# Designing a minibinder against a stem rust Ecp2 protein

The target is an Ecp2 effector domain-containing protein from Puccinia graminis f. sp. tritici: MTKMAVYTFFFLISLSTRSSILATDKICSATFTANKDDCAKARTFIPYTGPADNQVFDSKDVEKGKSGTCRISVSSKGDAANASASKKDIEAAIDDILSCSNSAGIAVIQGKVGTFEIDISQP

The starting design is a 92-residue minibinder: ENIIKIIVNRKKNTLEFISYAPDIPVSATLLKDGRIKFKITDKDGDDIEVYLEPKSKFETRLFLAEKAAEEVEKFFEAKGVKVKVIVRVKNN

Computed backbone of the complex, before any changes:
Amino acid sequence: MTKMAVYTFFFLISLSTRSSILATDKICSATFTANKDDCAKARTFIPYTGPADNQVFDSKDVEKGKSGTCRISVSSKGDAANASASKKDIEAAIDDILSCSNSAGIAVIQGKVGTFEIDISQP
Amino acid sequence: ENIIKIIVNRKKNTLEFISYAPDIPVSATLLKDGRIKFKITDKDGDDIEVYLEPKSKFETRLFLAEKAAEEVEKFFEAKGVKVKVIVRVKNN
Repeated sequence: MTKMAVYTFFFLISLSTRSSILATDKICSATFTANKDDCAKARTFIPYTGPADNQVFDSKDVEKGKSGTCRISVSSKGDAANASASKKDIEAAIDDILSCSNSAGIAVIQGKVGTFEIDISQP
Repeated sequence: ENIIKIIVNRKKNTLEFISYAPDIPVSATLLKDGRIKFKITDKDGDDIEVYLEPKSKFETRLFLAEKAAEEVEKFFEAKGVKVKVIVRVKNN
């Protein structure tokens, strides 16, 4: 069944390509440069809840991780009492901001409920 | 008197940057990942960059535009240039 082998190989290539296409709305910082190693530590302090395969951010407070030159803030933008965003989407937004030349800026994402701002900025 | 306008379309997945300042050009580039990158360039060649995901909902695009307005004004203020950025909503 040579057709099955061809589909499998093509599917894996397509899956890899799809993961590189996922992107967010963002503004790259022109005025502040964050250290990527500091941000790698700072992002570990963002609180998530839920099972390992479906973690979410649903805190009502602005939550931040800090380390050295990096502060990462996550906040919901609106009045939704049940605002939540997946860890996967927040982590992708952080990676997207880190790809800016200054490794800092703002990403805006639609959560599961509500709109979220992720901000990498000066401590 | 430097004015930049950001137009957010309620029904279309579009965002427009329009510069009325001759020394502050604005450009847009369609990226391979499908995003649109807007560049606002000062007279020294320094850029501020805004990335739009075309599938973003209106609420997200409006928030992006408002944040871009703040960041553009801060960028030029740090260079001693007064810029007014106006965010407008279009309903067609």

The site centres on the target's strand D25–C28, the stretch just before it, and neighbouring strands bearing I106, V108 and E117. The binder pairs one strand with D25–C28 and lays a helix alongside. Every structure and every effect described here is computed, and none is measured.

Replacements are always in the binder. Each variant is compared with the parent sequence, the best design up to that point.

## The paired strand and its loop

Binder E49 pairs its backbone with target C28, and loop residue S56 hydrogen-bonds to target D25. What does E49→Y + S56→Q do?

Result: The variant is far less likely to bind, by the model. Y49 keeps the pairing, but Q56 only rests against D25, and the binder shifts. Glutamine may be too long for serine's hydrogen bond, though the tyrosine could also be responsible.

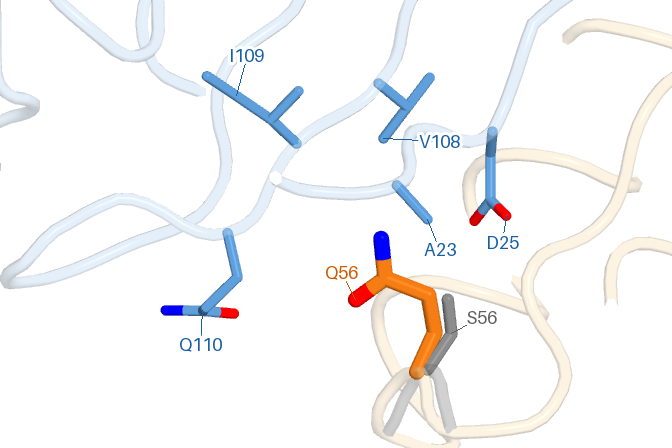
S56→Q near target D25, with the old binder overlaid on the new pose, the old side chain gray, the new one orange and target residues blue. These views use one predicted model apiece and draw its polar contacts as dashes; the discussion ignores those that don't recur across predictions.

Binder V50 lies against target I27, while Y51 pairs with target K26 and covers both K26 and C28. How does V50→Q + Y51→N fare?

Result: It falls far behind in the prediction, and the model cannot place it reliably. Two polar amides probably fail to supply the nonpolar cover that valine and tyrosine give this strand.

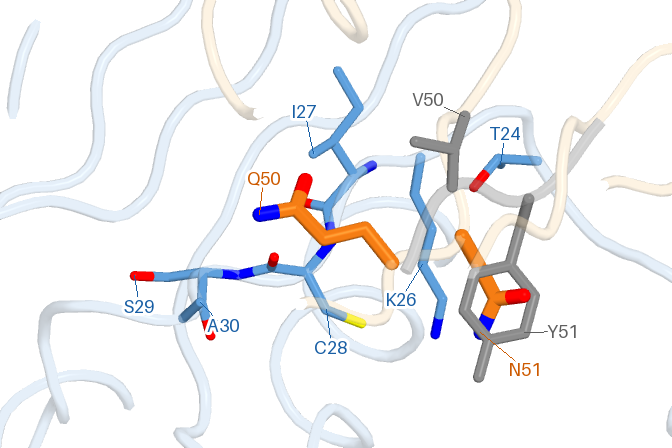
V50→Q + Y51→N overlaid on the earlier pose, beside target K26, I27 and C28.

In the binder's loop, E53 hydrogen-bonds through its backbone to target D25. In the helix, E71 touches target I27 and I106. What follows from E53→S + E71→Q?

Result: This variant comes out ahead in the prediction and becomes the parent sequence. S53 keeps the D25 bond and adds one to the backbone of target A23. Q71 keeps its neighbours, and binder A68 now meets I27. Removing negative charges near an aspartate and two isoleucines plausibly helps, but the two effects cannot be separated.

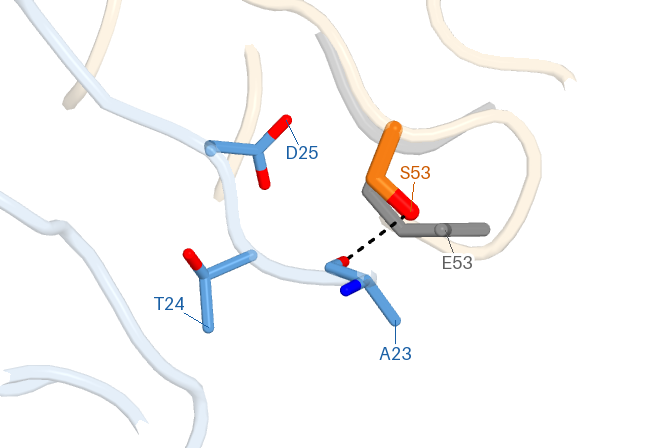
E53→S beside target A23, T24 and D25.

Binder V50 contacts target I27, and K67 forms a salt bridge with target E117. How do the conservative replacements V50→I + K67→R compare?

Result: The prediction is about level, so the parent sequence stays. I50 still meets I27, and R67 keeps the bridge while approaching the like charge of target K77. Binder F63 loses some contact, but the chemistry at both replaced positions is largely preserved.

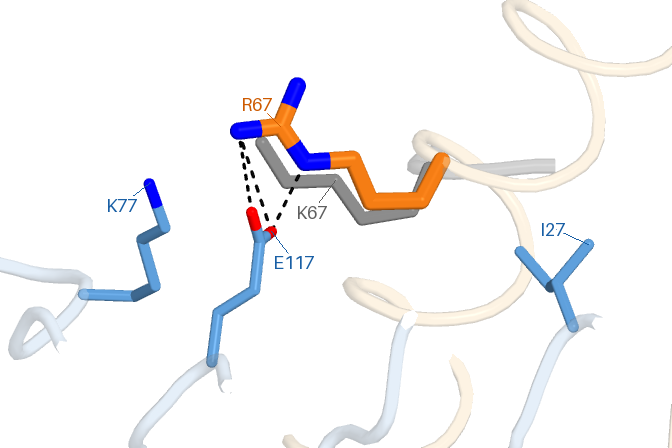
K67→R with target I27, K77 and E117.

Binder Y51 covers target K26 and C28, and S53 bonds to target A23 and D25. Binder I36 and E59 have no lasting contact. What about I36→V + Y51→E + S53→N + E59→K?

Result: By the model, binding is far less likely, and no dependable placement emerges. The missing tyrosine ring is a reasonable suspect, although three other replacements accompany it.

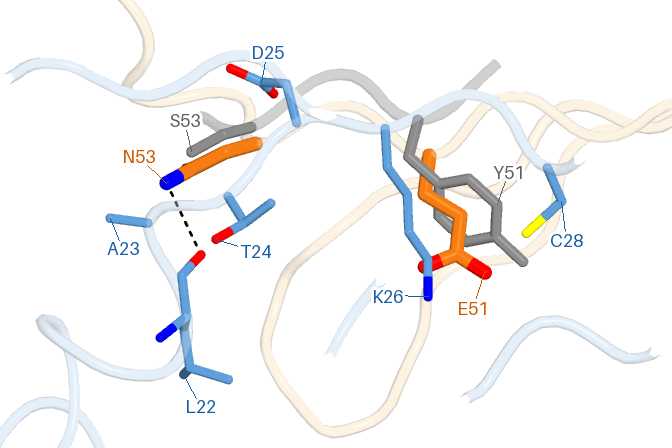
Y51→E + S53→N near target A23, D25, K26 and C28.

## The helix face

Binder T60 touches target V108, while its neighbour E59 makes no steady contact. What happens with E59→K + T60→M?

Result: The variant neither gains nor loses appreciably in the prediction and is set aside. M60 reaches across target V108, I109 and Q110, but the binder shifts and F63 and K67 each give up some packing. These changes may cancel.

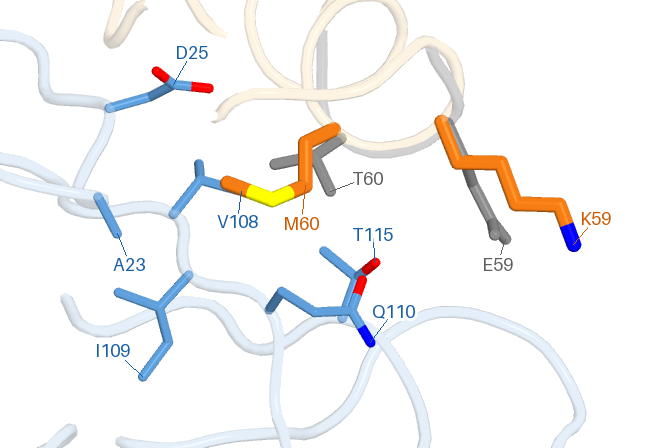
E59→K + T60→M near target V108, I109 and Q110, with the old binder overlaid on the new pose.

Binder R35 bridges to target D96 and bonds to the backbone of target L22 and T24. Binder S53 bonds to target A23 and D25, L64 lies over target D25–I27, and Q71 touches target I27 and I106. How does R35→Q + S53→N + L64→Y + Q71→E turn out?

Result: It comes out far behind in the prediction. Q35 keeps only the T24 bond. Y64 adds contact with target V108 and a bond to the K26 backbone, but the binder moves. The lost salt bridge, the bulkier ring and the restored charge at 71 could each contribute.

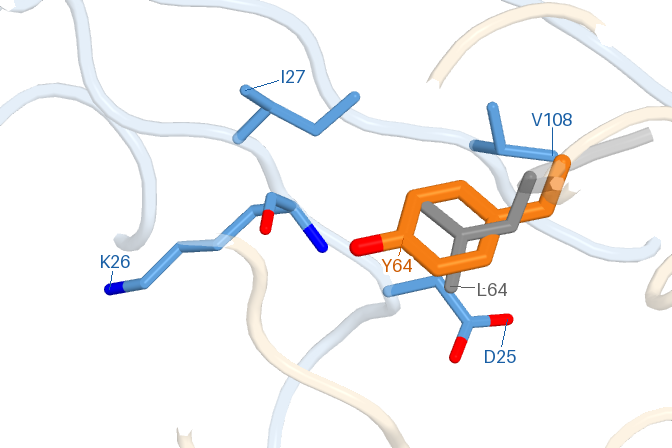
L64→Y over target D25, K26, I27 and V108, with the old binder overlaid on the new pose.

Binder F63 rests on target K77, V108, T115 and E117, while K32 only grazes target R18. What does K32→Q + F63→R bring?

Result: The model finds binding about as likely as before, and the parent sequence stands. Q32 makes no lasting contact. R63 keeps most of the ring's neighbours and forms a salt bridge with E117, so a long charged side chain can apparently substitute on this partly polar surface.

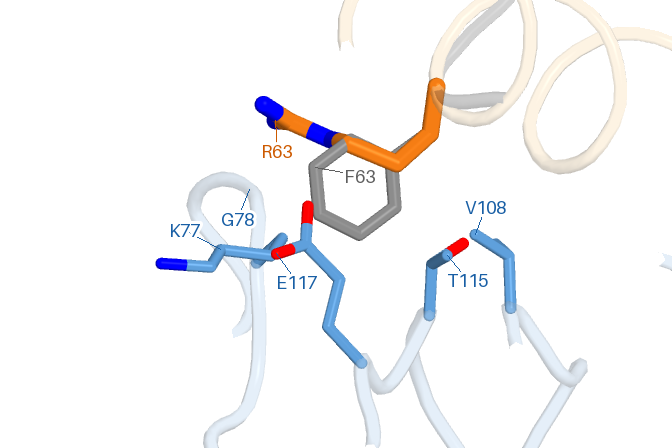
F63→R among target K77, V108, T115 and E117, with the old binder overlaid on the new pose.

Binder T60 meets target V108, and K67 bridges to target E117. What is the effect of T60→F + K67→R?

Result: The variant is much less likely to bind, by the model. R67 keeps the bridge and F60 spreads over target V108–Q110 and T115, yet the binder shifts and S53 loses its bond to target A23. Since R67 was tolerated earlier, the rigid ring is the likelier cause.

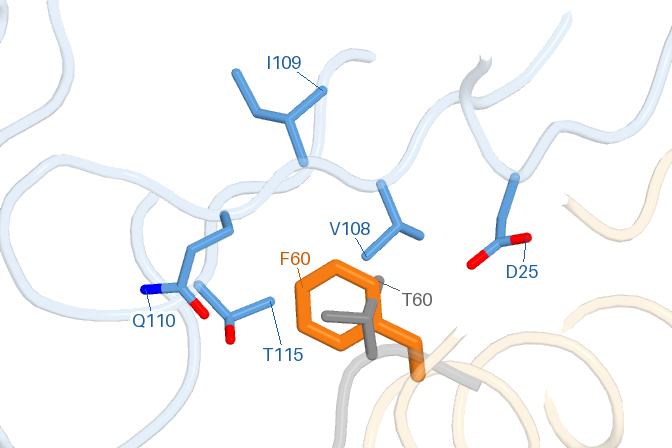
T60→F against target V108, I109, Q110 and T115.

Binder E1 has no steady partner, S53 bonds to target A23 and D25, and F63 and K67 both meet target E117. Where does E1→Q + S53→N + F63→R + K67→R land?

Result: It draws roughly even in the prediction and is not kept. N53 preserves both hydrogen bonds, and both arginines bridge to E117, though R63 also nears the positive target K77. This suggests that N53 was not the main problem in the earlier variants containing it.

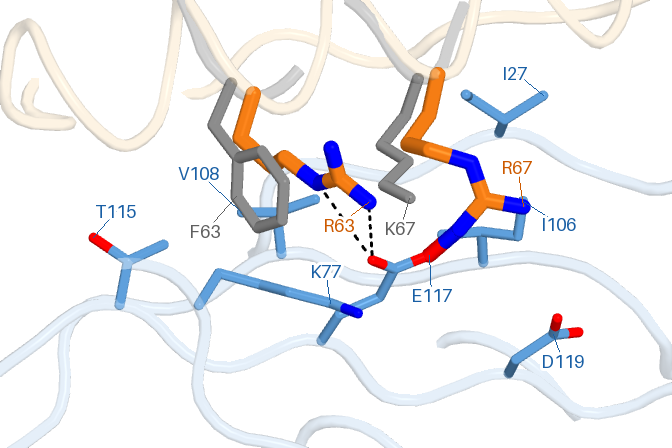
F63→R + K67→R near target K77, I106, V108 and E117.

## Where sheet and helix meet the target

Binder E49 pairs with target C28, and V50 sits against target I27. What comes of E49→S + V50→K?

Result: Predicted binding drops steeply, and the model finds no convincing arrangement. Isoleucine was tolerated at 50, whereas glutamine and lysine both appear in variants that lose their placement. The likely lesson is that I27 needs a nonpolar partner here.

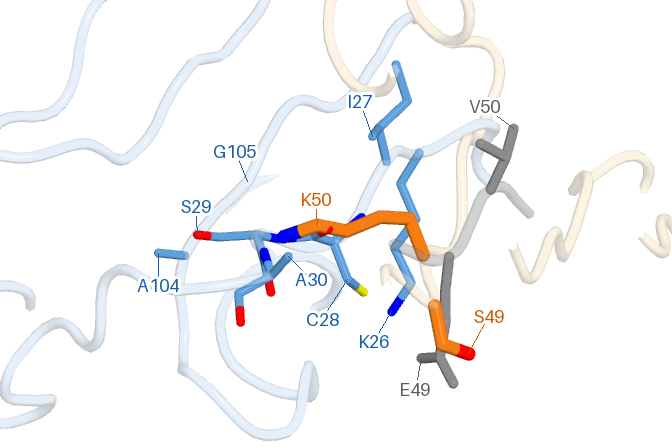
E49→S + V50→K overlaid on the earlier pose, beside target I27, C28 and A30.

Binder R35 links the target's L22–T24 stretch with target D96, and T60 touches target V108. How does R35→L + T60→F compare?

Result: This variant trails far behind in the prediction. L35 merely touches target A23, having no way to make arginine's side-chain bonds. F60 meets target I109, Q110 and T115 but not V108, and the binder again shifts. Either replacement could account for the loss.

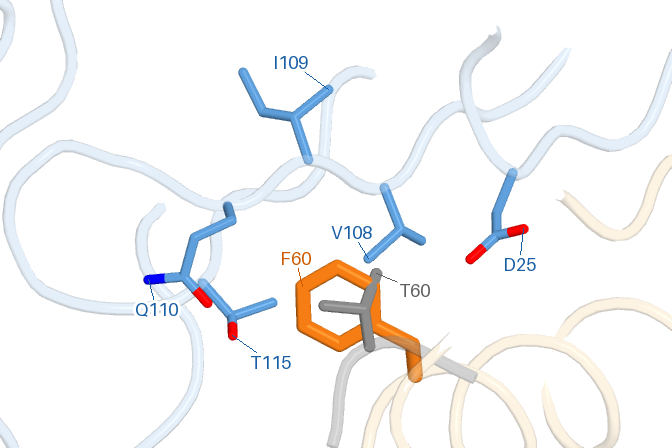
T60→F near target V108, I109, Q110 and T115.

Binder A68 sits against target I27. Binder K32 and L52 only brush target R18 and D25, respectively, and E59 has no regular partner. What does K32→R + L52→M + E59→L + A68→Q do?

Result: Binding becomes far less likely, by the model. Q68 still touches I27, but the binder moves and S53 loses its bond to target A23. Glutamine may crowd a space suited to alanine, although the contacts do not clearly explain so large a drop.

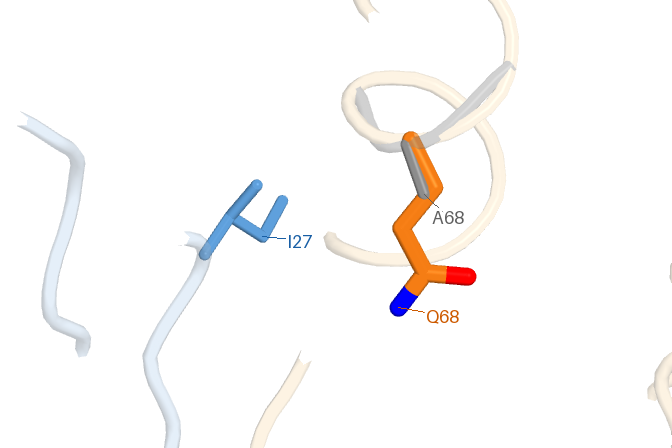
A68→Q beside target I27, with the old binder overlaid on the new pose.

Binder Q71 touches target I27 and I106, while E59 still lacks a partner. What about two leucines, E59→L + Q71→L?

Result: The prediction hardly changes, and the parent sequence remains. L59 just grazes target T115. L71 keeps I27 but loses I106, which binder K67 now touches. Extra hydrophobicity here seems to rearrange contacts without a net benefit.

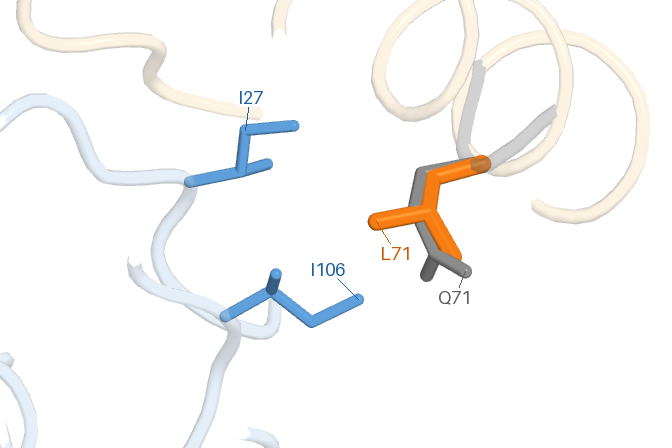
Q71→L near target I27 and I106, with the old binder overlaid on the new pose.

Binder Y51 covers target K26 and C28, and K67 bridges to target E117. How does Y51→R + K67→V fare?

Result: It comes out behind in the prediction. R51 keeps the backbone pairing but loses C28 and puts a positive charge beside K26. V67 touches target I27 and I106 but cannot form a salt bridge. Both replacements plausibly worsen the match of charges.

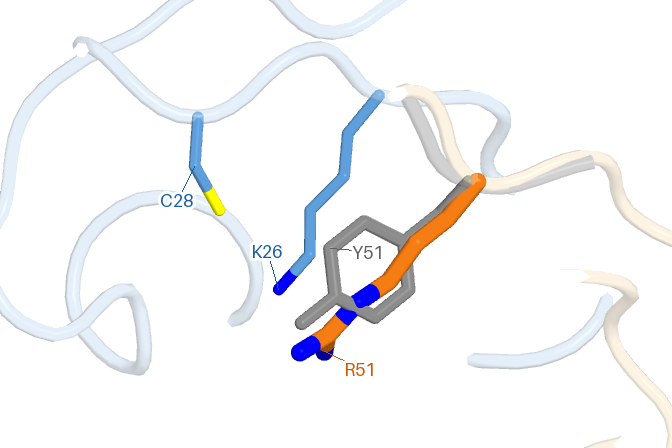
Y51→R beside target K26 and C28.

Binder F75 rests on target A30, which D47 barely reaches. Binder E49 pairs with target C28, and K67 bridges to target E117. What follows from D47→N + E49→N + K67→M + F75→L?

Result: The variant is less likely to bind, by the model. N49 keeps the pairing, but M67 touches E117 without a salt bridge, and L75 only skims target A30 and T31. The missing charge and thinner packing may both matter.

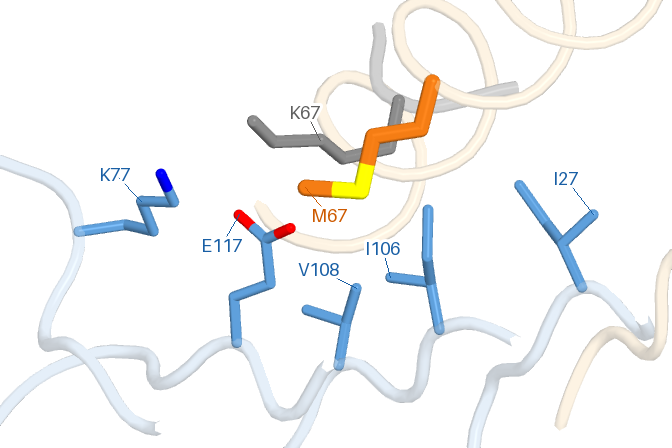
K67→M among target I106, V108 and E117.

## The loop and the adjoining helix

Binder D47 and K55 make glancing contact with target A30 and S19, respectively. Binder T60 meets target V108, and K67 bridges to target E117. What happens with D47→S + K55→Q + T60→M + K67→R?

Result: The variant moves ahead in the prediction and becomes the parent sequence. Q55 settles against target L22 and A23, M60 spans target V108–Q110, and R67 keeps the bridge while adding target I106. Binder R35 now reaches target I21, and S53 switches its bond from the A23 backbone to that of L22. M60 and R67 each appeared in level variants before, so the gain may come from the other two replacements or from the combination.

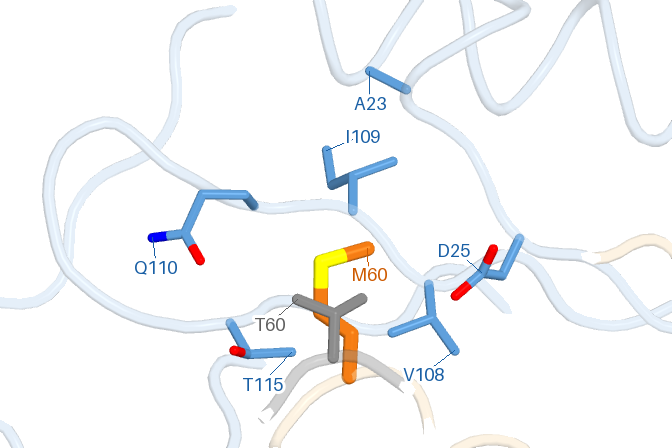
T60→M across target V108, I109 and Q110.

Binder S53 and Q55 now lie along target L22 and A23. Binder L64 covers target D25–I27, and L52 grazes D25. How does L52→E + S53→A + Q55→R + L64→K turn out?

Result: The model puts it far behind. A53 has no hydroxyl to bond with L22, R55 loses steady contact, and binder R35 lets go of target I21. K64 gains a salt bridge with D25 but abandons K26 and I27. That bridge evidently cannot offset the other changes.

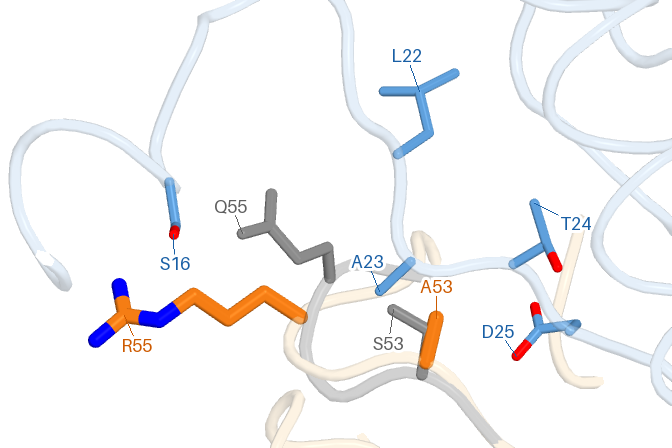
S53→A + Q55→R near target L22, A23, T24 and D25.

In this parent sequence, binder F63 rests on target K77, and L64 covers target D25–I27. What does F63→S + L64→H do?

Result: It is less likely to bind, by the model. S63 hydrogen-bonds to K77 and H64 keeps leucine's neighbours, but the binder shifts and R35 loses target I21. The more polar pair probably seats the helix less snugly.

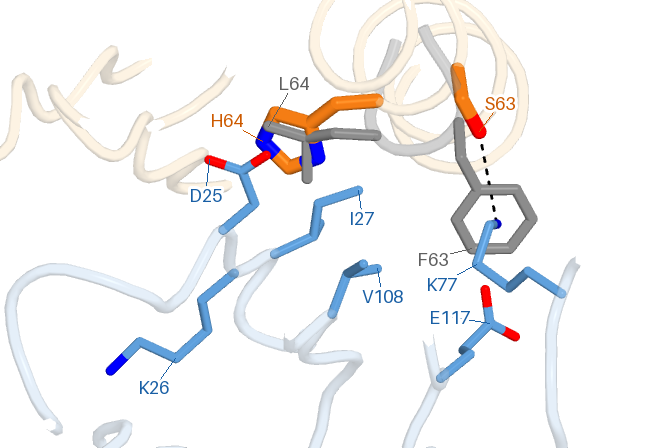
F63→S + L64→H near target D25, K26, I27 and K77.

## What the target asks of a binder

The best design carries D47→S + E53→S + K55→Q + T60→M + K67→R + E71→Q. It is far more likely to bind than the starting design, by the model, and its interface is predicted with confidence.

Its sequence is: ENIIKIIVNRKKNTLEFISYAPDIPVSATLLKDGRIKFKITDKDGDSIEVYLSPQSKFEMRLFLAERAAEQVEKFFEAKGVKVKVIVRVKNN

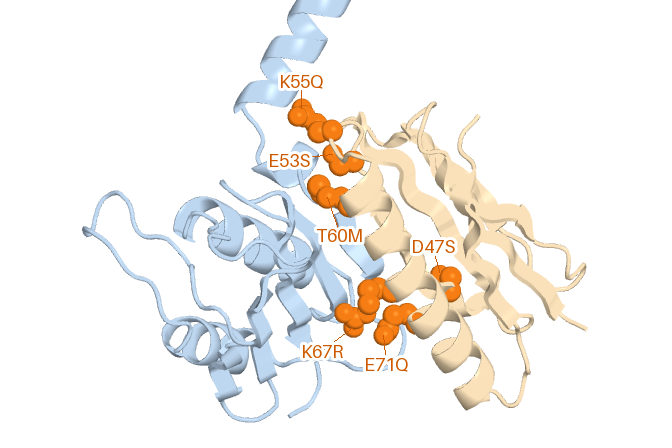
The whole final complex, with the target pale blue, the binder pale orange and side chains that differ from the start as orange spheres.

Because every variant combines replacements, preferences at single positions are inferences. The predictions favor backbone pairing from binder positions 49 and 51 to target C28 and K26, with tyrosine at 51. Around target I27 they favor valine or isoleucine at binder position 50, leucine at 64, a small alanine at 68 and an uncharged residue at 71.

Along the target's I21–D25 stretch, they favor binder R35, which also bridges to target D96, a small hydrogen-bonding side chain at 53, glutamine at 55 and serine at 56. On the helix, they favor threonine or flexible methionine at 60, phenylalanine or arginine at 63, and lysine or arginine at 67 to meet target E117.

The changes to avoid, by the same predictions, are polar side chains at binder positions 50 and 64, phenylalanine at 60, and loss of the ring at 51 or the positive charge at 35 or 67. Added contacts alone are a poor guide, since several variants gain them while shifting the binder and falling behind.